# Reading a nanobody interface on a DUF2293 protein

The starting design is a 120-residue nanobody (VHH) that sits against a mostly helical patch of its target, a DUF2293 domain-containing protein from unclassified candidate division NC10. None of these binders has been made or tested: structures and binding effects alike are computed.

Starting design: EVQLVESGGGLVQPGGSLRLSCTTSTSLSDLLVNGWYRQAPGKQRELVASILSSGKTKYADSMKGRFTISRDNARNTVFLEMNNLTTEDTAVYYCNAVRKGPSGPLIFYWGQGTQVTVSS

Target: MAEGPRVIWITHKSGEHCGGCGAELFRGDFLQITREEGIRCMACAGLADLVYLPAGDQALTRRALAASPLSAIVVKFSRHRKRSERQGVLVAAAAIETAKQECERDAARREKGRERRRARDEAADREYVARFAERILELYPVCPRADADTIARHACEKYSGRVGRSAGAKQFNARAITLAVQAYIRHQYTSYDELLAQGLEPFEARPMVADRIKDLLYRWRGD

This is the structural model for those sequences.
Amino acid sequence: MAEGPRVIWITHKSGEHCGGCGAELFRGDFLQITREEGIRCMACAGLADLVYLPAGDQALTRRALAASPLSAIVVKFSRHRKRSERQGVLVAAAAIETAKQECERDAARREKGRERRRARDEAADREYVARFAERILELYPVCPRADADTIARHACEKYSGRVGRSAGAKQFNARAITLAVQAYIRHQYTSYDELLAQGLEPFEARPMVADRIKDLLYRWRGD
Amino acid sequence: EVQLVESGGGLVQPGGSLRLSCTTSTSLSDLLVNGWYRQAPGKQRELVASILSSGKTKYADSMKGRFTISRDNARNTVFLEMNNLTTEDTAVYYCNAVRKGPSGPLIFYWGQGTQVTVSS
Repeated sequence: MAEGPRVIWITHKSGEHCGGCGAELFRGDFLQITREEGIRCMACAGLADLVYLPAGDQALTRRALAASPLSAIVVKFSRHRKRSERQGVLVAAAAIETAKQECERDAARREKGRERRRARDEAADREYVARFAERILELYPVCPRADADTIARHACEKYSGRVGRSAGAKQFNARAITLAVQAYIRHQYTSYDELLAQGLEPFEARPMVADRIKDLLYRWRGD
Repeated sequence: EVQLVESGGGLVQPGGSLRLSCTTSTSLSDLLVNGWYRQAPGKQRELVASILSSGKTKYADSMKGRFTISRDNARNTVFLEMNNLTTEDTAVYYCNAVRKGPSGPLIFYWGQGTQVTVSS
């Protein structure tokens, strides 16, 4: 096995086959990527008896990992952010039960921890929205403030999650900002949704409103 | 300015057929989309069918197989063939057209409507 922690991927596609046993893998399945055999299913990776614990409750996850003799980190590749993002862990089922019992004994402390986490998350959301809106106005100074705020809130909701909110500066680069502004203009300042209501597919409707989007982007740049 | 004039409505028995026509005041090649909508008393206007400038057609799910949208570019006319009509098809039918405006926004045009009544 590799020297680092075991890493297991969630596949986005069907039709791949395990290099160890030939079993077909479907979208959403767990797989191991190896240099020698390519893709391996959980059985060939020796991890078939493990249970998936999604990210969320940090205390439960930590305790389950500590109680599990065999474990793996589950990740999913984000094409938008061009990196792997942790989704949860694979641990023994017994380790989850042990962790749950420990969490129940600490219910009062865990509740206070959840409240502090919520407060931090809300503060992080406010900072994300402010930063995203500032980036919009830096690139598009003529964009109305209310529109910039709405775009930023939508972007925050799209990337909401304990881990994703602290993602690096790539979420605020010019390309990311422009894509968010373009999507907003399409729905708010064109007849795009009316065209979809007429039965057009997105690929048919987008060219019909593209000039309007380009014109509004140009004006919002202030050049 | 695009004007749309519907015709062909009327009274028909259940199971019957009608052909609606919509004549436009401009070439159909200047329009991005032509469509038919209908509105029954007390109900919202709903899409029946549309035809894109490419000739591709779209239909609301409830109209599949019974209604056909088509056009005749030489006559600047869009048609709706309606077959196997039921009382639920009773409505005012409106022709619609979409054109790209000079400054970029799309412009939607509507006819005055033609009544279709399906009754025993």

Numbering is sequential along each chain and follows no antibody scheme. The binder's Tyr37, Leu47, Ser50 and Asn96 gather around target Gln198. In CDR1, Leu32 and Val33 rest on target Met208, while CDR2 presents Leu52, Lys56 and Lys58 to target Glu204. CDR3 reaches target Ser191, Glu194, Leu195, Asp211 and Arg212.

Each variant is made from, and compared with, the baseline, meaning the best design so far.

## p.Ser54Asp

Binder Ser54, in CDR2, has no steady contact with the target. Is p.Ser54Asp predicted to weaken binding?

Result: No, predicted binding is about the same, and the baseline stays. Aspartate finds no lasting partner either, which probably explains why the added charge matters little.

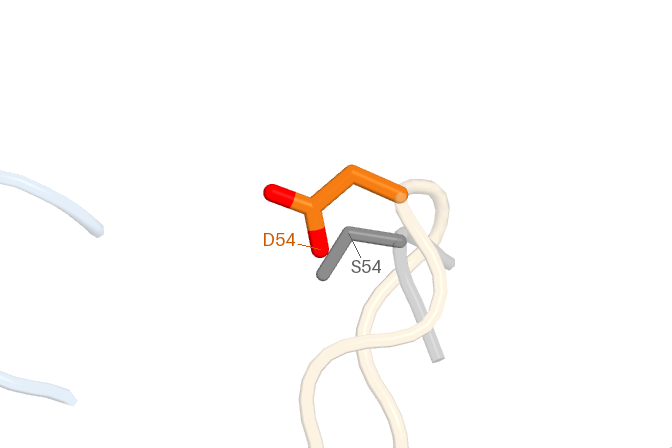
The p.Ser54Asp site, with the old side chain gray and the new one orange; target residues, blue in other close-ups, are too distant to appear. Each close-up shows one of several predicted models, with close polar atoms joined by dashes; some don't hold up in repeat predictions, and the text doesn't count them.

## p.Leu52Asn

Binder Leu52, in CDR2, lies against target Leu200 and Glu204. Is p.Leu52Asn worth synthesizing for tighter binding?

Result: No, it is predicted to bind far worse, so leucine stays. The variant cannot be placed reliably on the target. A polar amide is probably a poor partner for the hydrophobic side chain of target Leu200.

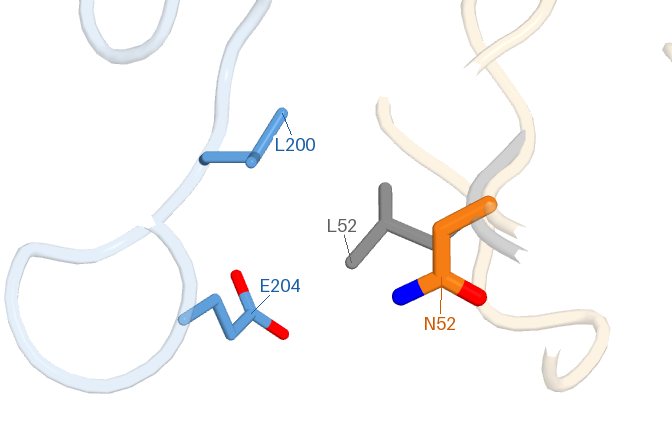
The p.Leu52Asn variant, overlaid on the baseline pose, beside target Leu200 and Glu204.

## p.Ser50Thr and p.Phe108Leu

Binder Ser50, in CDR2, hydrogen-bonds to the backbone of target Gln198, and Phe108, in CDR3, rests on target Ser191 and Glu194. With both mutations, is binding expected to be tighter or looser?

Result: Looser in the prediction, and the pair is dropped. Its contacts are uncertain. Losing the broad aromatic ring may cost packing, but this variant cannot separate the two mutations.

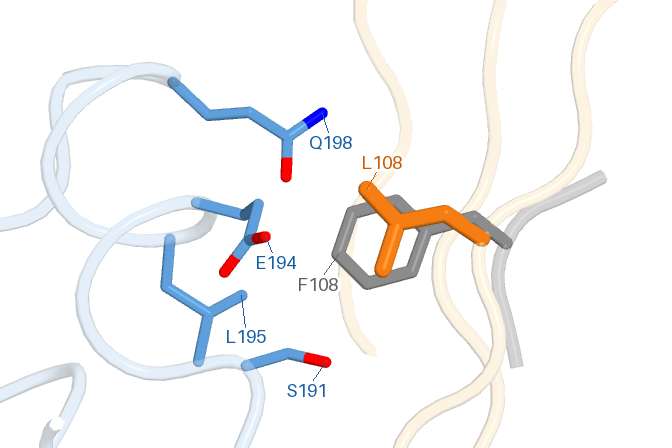
The p.Phe108Leu site with target Ser191, Glu194, Leu195 and Gln198.

## p.Val98Tyr

Binder Val98, in CDR3, only grazes target Leu195 and Gln198. Does p.Val98Tyr weaken predicted binding?

Result: Yes, predicted binding is weaker, and valine stays. No dependable binding geometry emerges. A large aromatic side chain may need more room than this position offers.

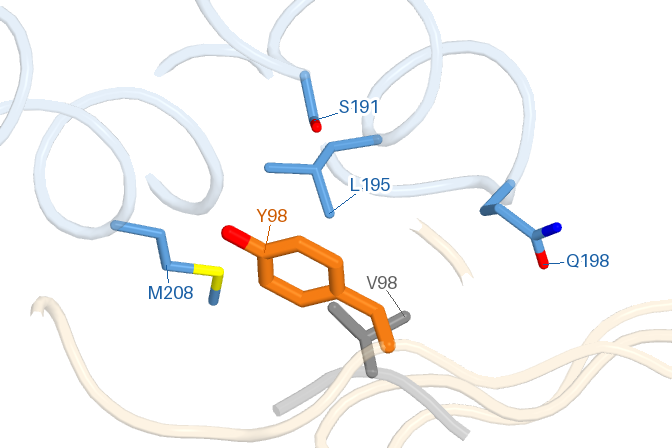
The p.Val98Tyr site with target Ser191, Leu195, Gln198 and Met208.

## p.Val98Leu

The same binder valine, at the edge of target Leu195 and Gln198, now becomes leucine. Is p.Val98Leu worth making for tighter binding?

Result: No, it is expected to bind worse and is set aside. Its placement is also uncertain. Both replacements are larger than valine and lack its branch at the beta carbon, so a compact, branched shape may fit best.

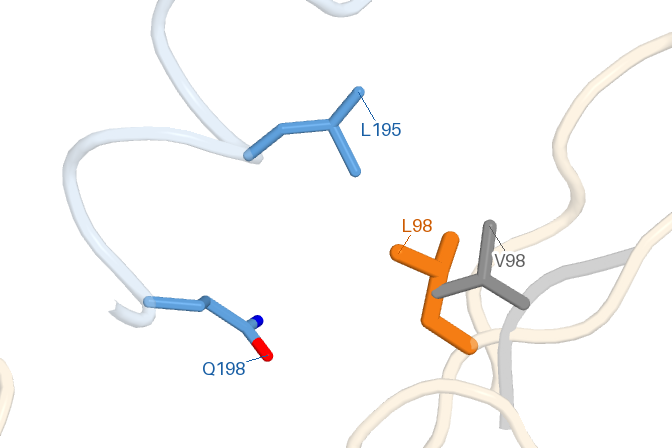
The p.Val98Leu site with target Leu195 and Gln198.

## p.Thr57Pro

Binder Thr57 lies between the CDR2 lysines and makes no steady target contact. Is p.Thr57Pro modelled as tighter or looser than the baseline?

Result: Tighter by prediction, and it becomes the baseline. Proline makes no steady contact either, and binder Lys100 loses its packing against target Asp211, so the contacts do not explain the gain. Proline restricts the backbone and might steady the neighbouring lysines.

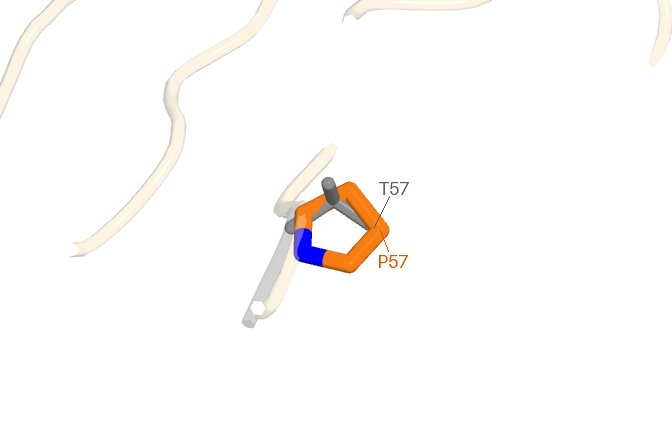
The p.Thr57Pro site, with no target residue near enough to draw.

## p.Lys58Gln and p.Val98Tyr

Binder Lys58, in CDR2, lies against target Gly199 and forms a salt bridge with Glu204. Binder Val98 brushes target Leu195 and Gln198. Are these mutations together predicted to weaken binding?

Result: Yes, predicted binding is far weaker, and neither is kept. The new contacts cannot be assigned. Neutral glutamine cannot form a salt bridge, which may contribute, but the tyrosine is already unfavorable on the starting design.

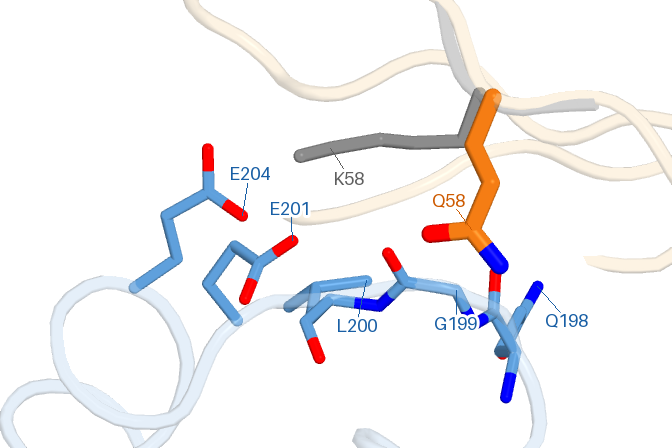
The p.Lys58Gln site, overlaid on the baseline pose, with target Gln198, Gly199, Leu200, Glu201 and Glu204.

## p.Ser50Thr

Binder Ser50, hydrogen-bonded to the backbone of target Gln198, now changes alone. Is p.Ser50Thr worth synthesizing for tighter binding?

Result: Yes, probably: predicted binding improves, and Thr50 joins Pro57 in the baseline. Threonine keeps the hydrogen bond and adds packing against target Gln198, while binder Lys58 gains contact with target Leu200. The extra methyl group likely fills a small gap. This casts suspicion on p.Phe108Leu in the earlier pair, although that variant also lacks Pro57.

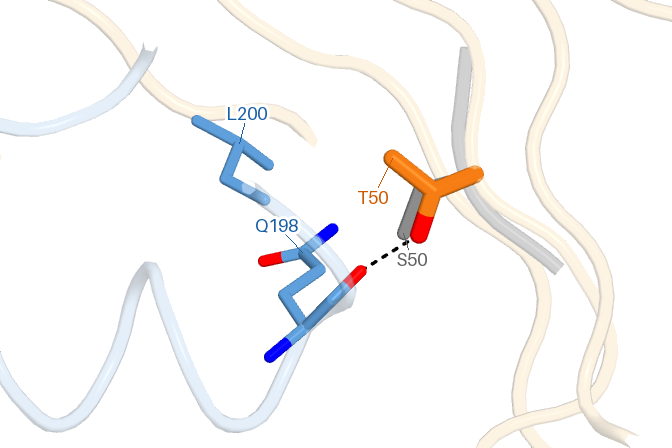
The p.Ser50Thr site with target Gln198 and Leu200.

## p.Gly104His

Binder Gly104, in CDR3, just reaches target Arg212. Is p.Gly104His expected to bind more tightly or more loosely?

Result: Neither; predicted affinity roughly matches the baseline, which stays. Histidine settles against target Asp211 and Arg212 and hydrogen-bonds to Asp215. The cost of stripping water from polar groups, or of losing glycine's backbone freedom, may offset these contacts.

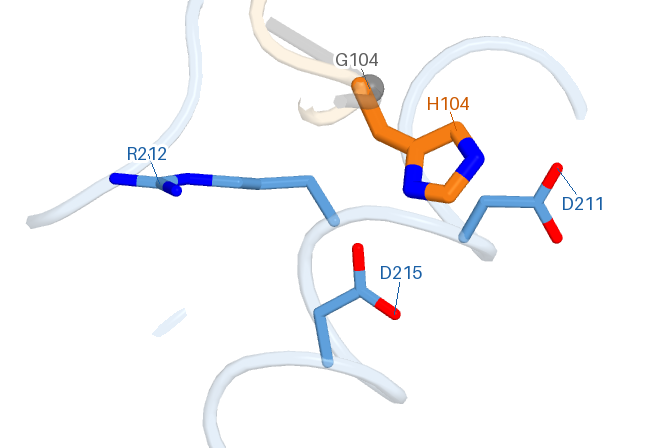
The p.Gly104His site with target Asp211, Arg212 and Asp215.

## p.Leu52Ile

Binder Leu52, resting on target Leu200 and Glu204, becomes its isomer. Does p.Leu52Ile weaken modelled binding?

Result: Yes, modelled binding is far weaker, and leucine remains. No trustworthy pose is found. Since isoleucine and asparagine both fare badly, the position seems to need leucine's shape as well as its hydrophobicity.

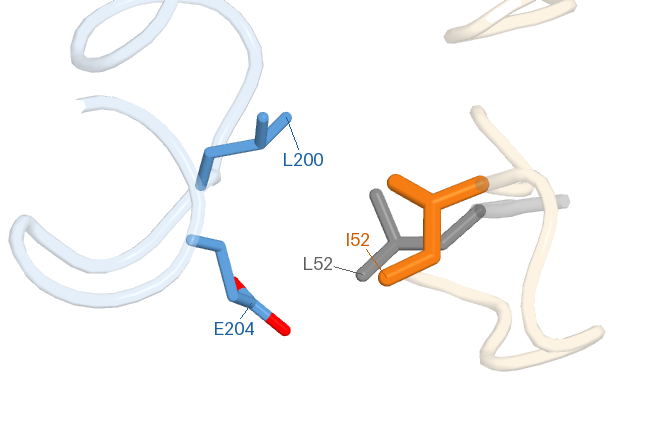
The p.Leu52Ile site with target Leu200 and Glu204.

## p.Lys58Val

Binder Lys58 now lies along target Gly199 and Leu200 while pairing with Glu204. Is p.Lys58Val worth making for tighter binding?

Result: No, it is predicted to bind far worse and is dropped. Its position on the target is unresolved. Valine lacks lysine's reach and, like glutamine, its charge, suggesting that the salt bridge matters.

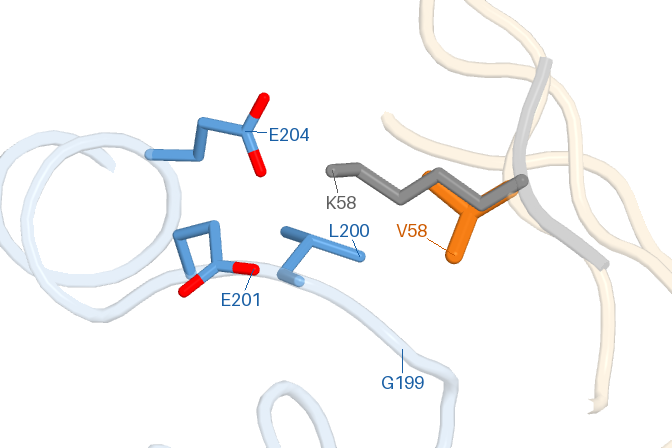
The p.Lys58Val variant, overlaid on the baseline pose, with target Gly199, Leu200, Glu201 and Glu204.

## p.Val33Ser

Binder Val33, in CDR1, nestles against target Gln198, Leu200 and Met208. Is p.Val33Ser predicted to be tighter or looser?

Result: Far looser in the prediction, so valine stays. The modelled complex is too uncertain to interpret. Small, polar serine probably covers the target's leucine and methionine poorly.

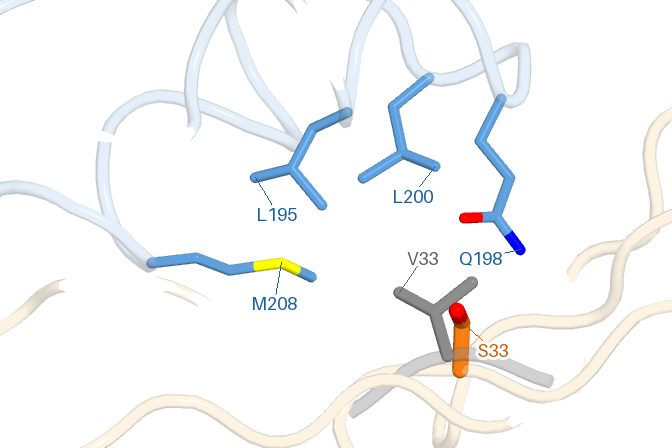
The p.Val33Ser variant, overlaid on the baseline pose, with target Leu195, Gln198, Leu200 and Met208.

## p.Asn34Leu and p.Thr50Ser

Binder Asn34, in CDR1, skims target Gln198, while binder Thr50 presses against that residue and hydrogen-bonds to its backbone. Is this pair expected to weaken binding?

Result: Yes, computed binding is far weaker, and the baseline holds. Leu34 has no steady target contact, and Ser50 keeps only the hydrogen bond. Binder Tyr37 gains a hydrogen bond to target Gln198, but binder Val33 and Lys58 lose their packing against target Gln198 and Leu200, respectively. Undoing the favorable threonine probably explains some of the loss; the share due to Leu34 is unknown.

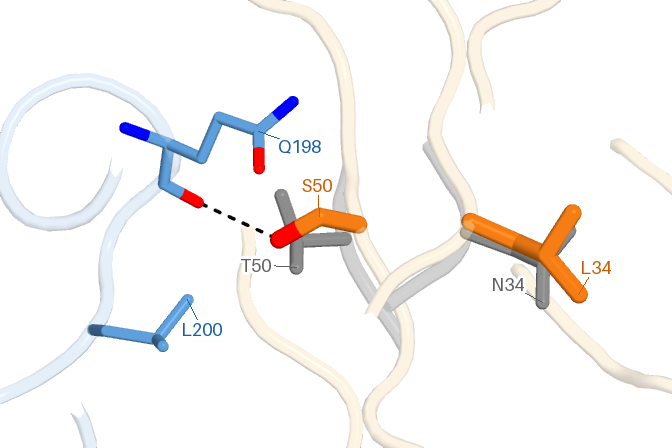
The p.Thr50Ser and p.Asn34Leu sites with target Gln198 and Leu200.

## p.Thr50Ile

Binder Thr50 offers target Gln198 both packing and a hydrogen bond. Is p.Thr50Ile worth synthesizing for tighter binding?

Result: No, it is expected to bind far worse, so threonine stays. Isoleucine touches target Gln198 and Leu200 but has no hydroxyl for the backbone bond. Binder Val33 and Tyr37 lose their packing against target Gln198, although Tyr37 gains a hydrogen bond to it. Serine, threonine and isoleucine together suggest that the site favors a hydroxyl with just a little bulk.

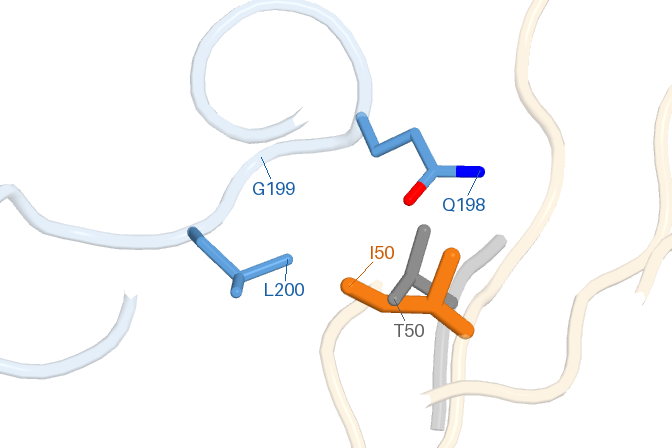
The p.Thr50Ile site with target Gln198, Gly199 and Leu200.

## p.Gly104His and p.Pro105Glu

In the binder's CDR3, Gly104 grazes target Arg212 and Pro105 rests against it. With both mutations, is predicted binding tighter or looser?

Result: Tighter by prediction, and both enter the baseline. His104 again meets target Asp211 and Arg212 and hydrogen-bonds to Asp215. Glu105 only brushes target Arg212, while binder Ser103 gains a backbone hydrogen bond to that arginine.

Histidine alone makes little difference on the same baseline, so p.Pro105Glu appears to tip the balance, at least alongside His104. Glutamate forms no salt bridge here. Removing proline may let the loop settle differently.

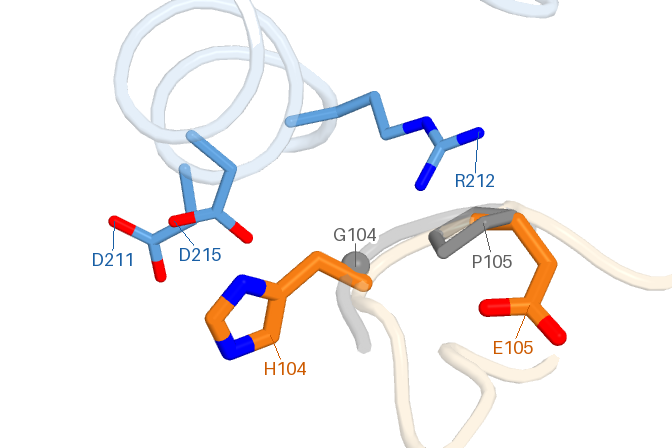
The p.Gly104His and p.Pro105Glu sites with target Asp211, Arg212 and Asp215.

## The resulting design

The best design carries p.Ser50Thr, p.Thr57Pro, p.Gly104His and p.Pro105Glu. It is predicted to bind far better than the starting design, with moderate confidence in the modelled interface.

Final sequence: EVQLVESGGGLVQPGGSLRLSCTTSTSLSDLLVNGWYRQAPGKQRELVATILSSGKPKYADSMKGRFTISRDNARNTVFLEMNNLTTEDTAVYYCNAVRKGPSHELIFYWGQGTQVTVSS

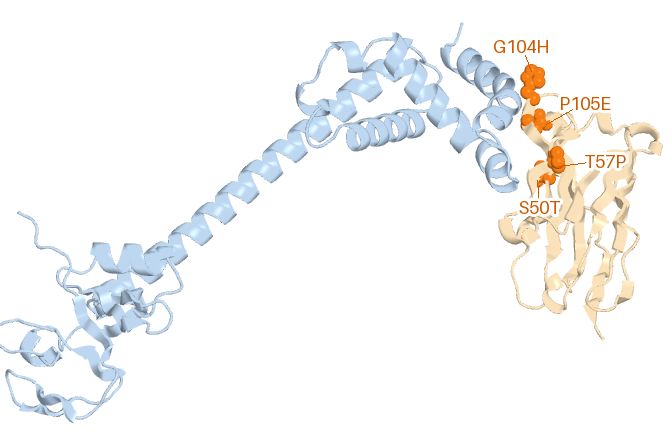
The whole final complex, with the target pale blue, the binder pale orange and side chains that differ from the start as orange spheres.

## What this target wants from a binder

The predictions favor a close fit around target Gln198, Leu200 and Glu204. On the binder, that means hydrophobic valine at 33, threonine's hydroxyl and methyl at 50, leucine's shape at 52 and a long, positive lysine at 58. Binder Tyr37, Leu47 and Asn96 also contact target Gln198, and binder Lys56 pairs with target Glu204, though no variant probes them.

Around this core, the predictions favor binder Pro57, and His104 together with Glu105 near the target helix bearing Asp211, Arg212 and Asp215. Keeping binder Phe108 looks prudent, on indirect evidence.

They disfavor a small polar residue at binder position 33, losing the hydroxyl at 50, reshaping 52 or making it polar, removing the charge at 58 and enlarging 98. Extra contacts alone do not ensure better predicted binding.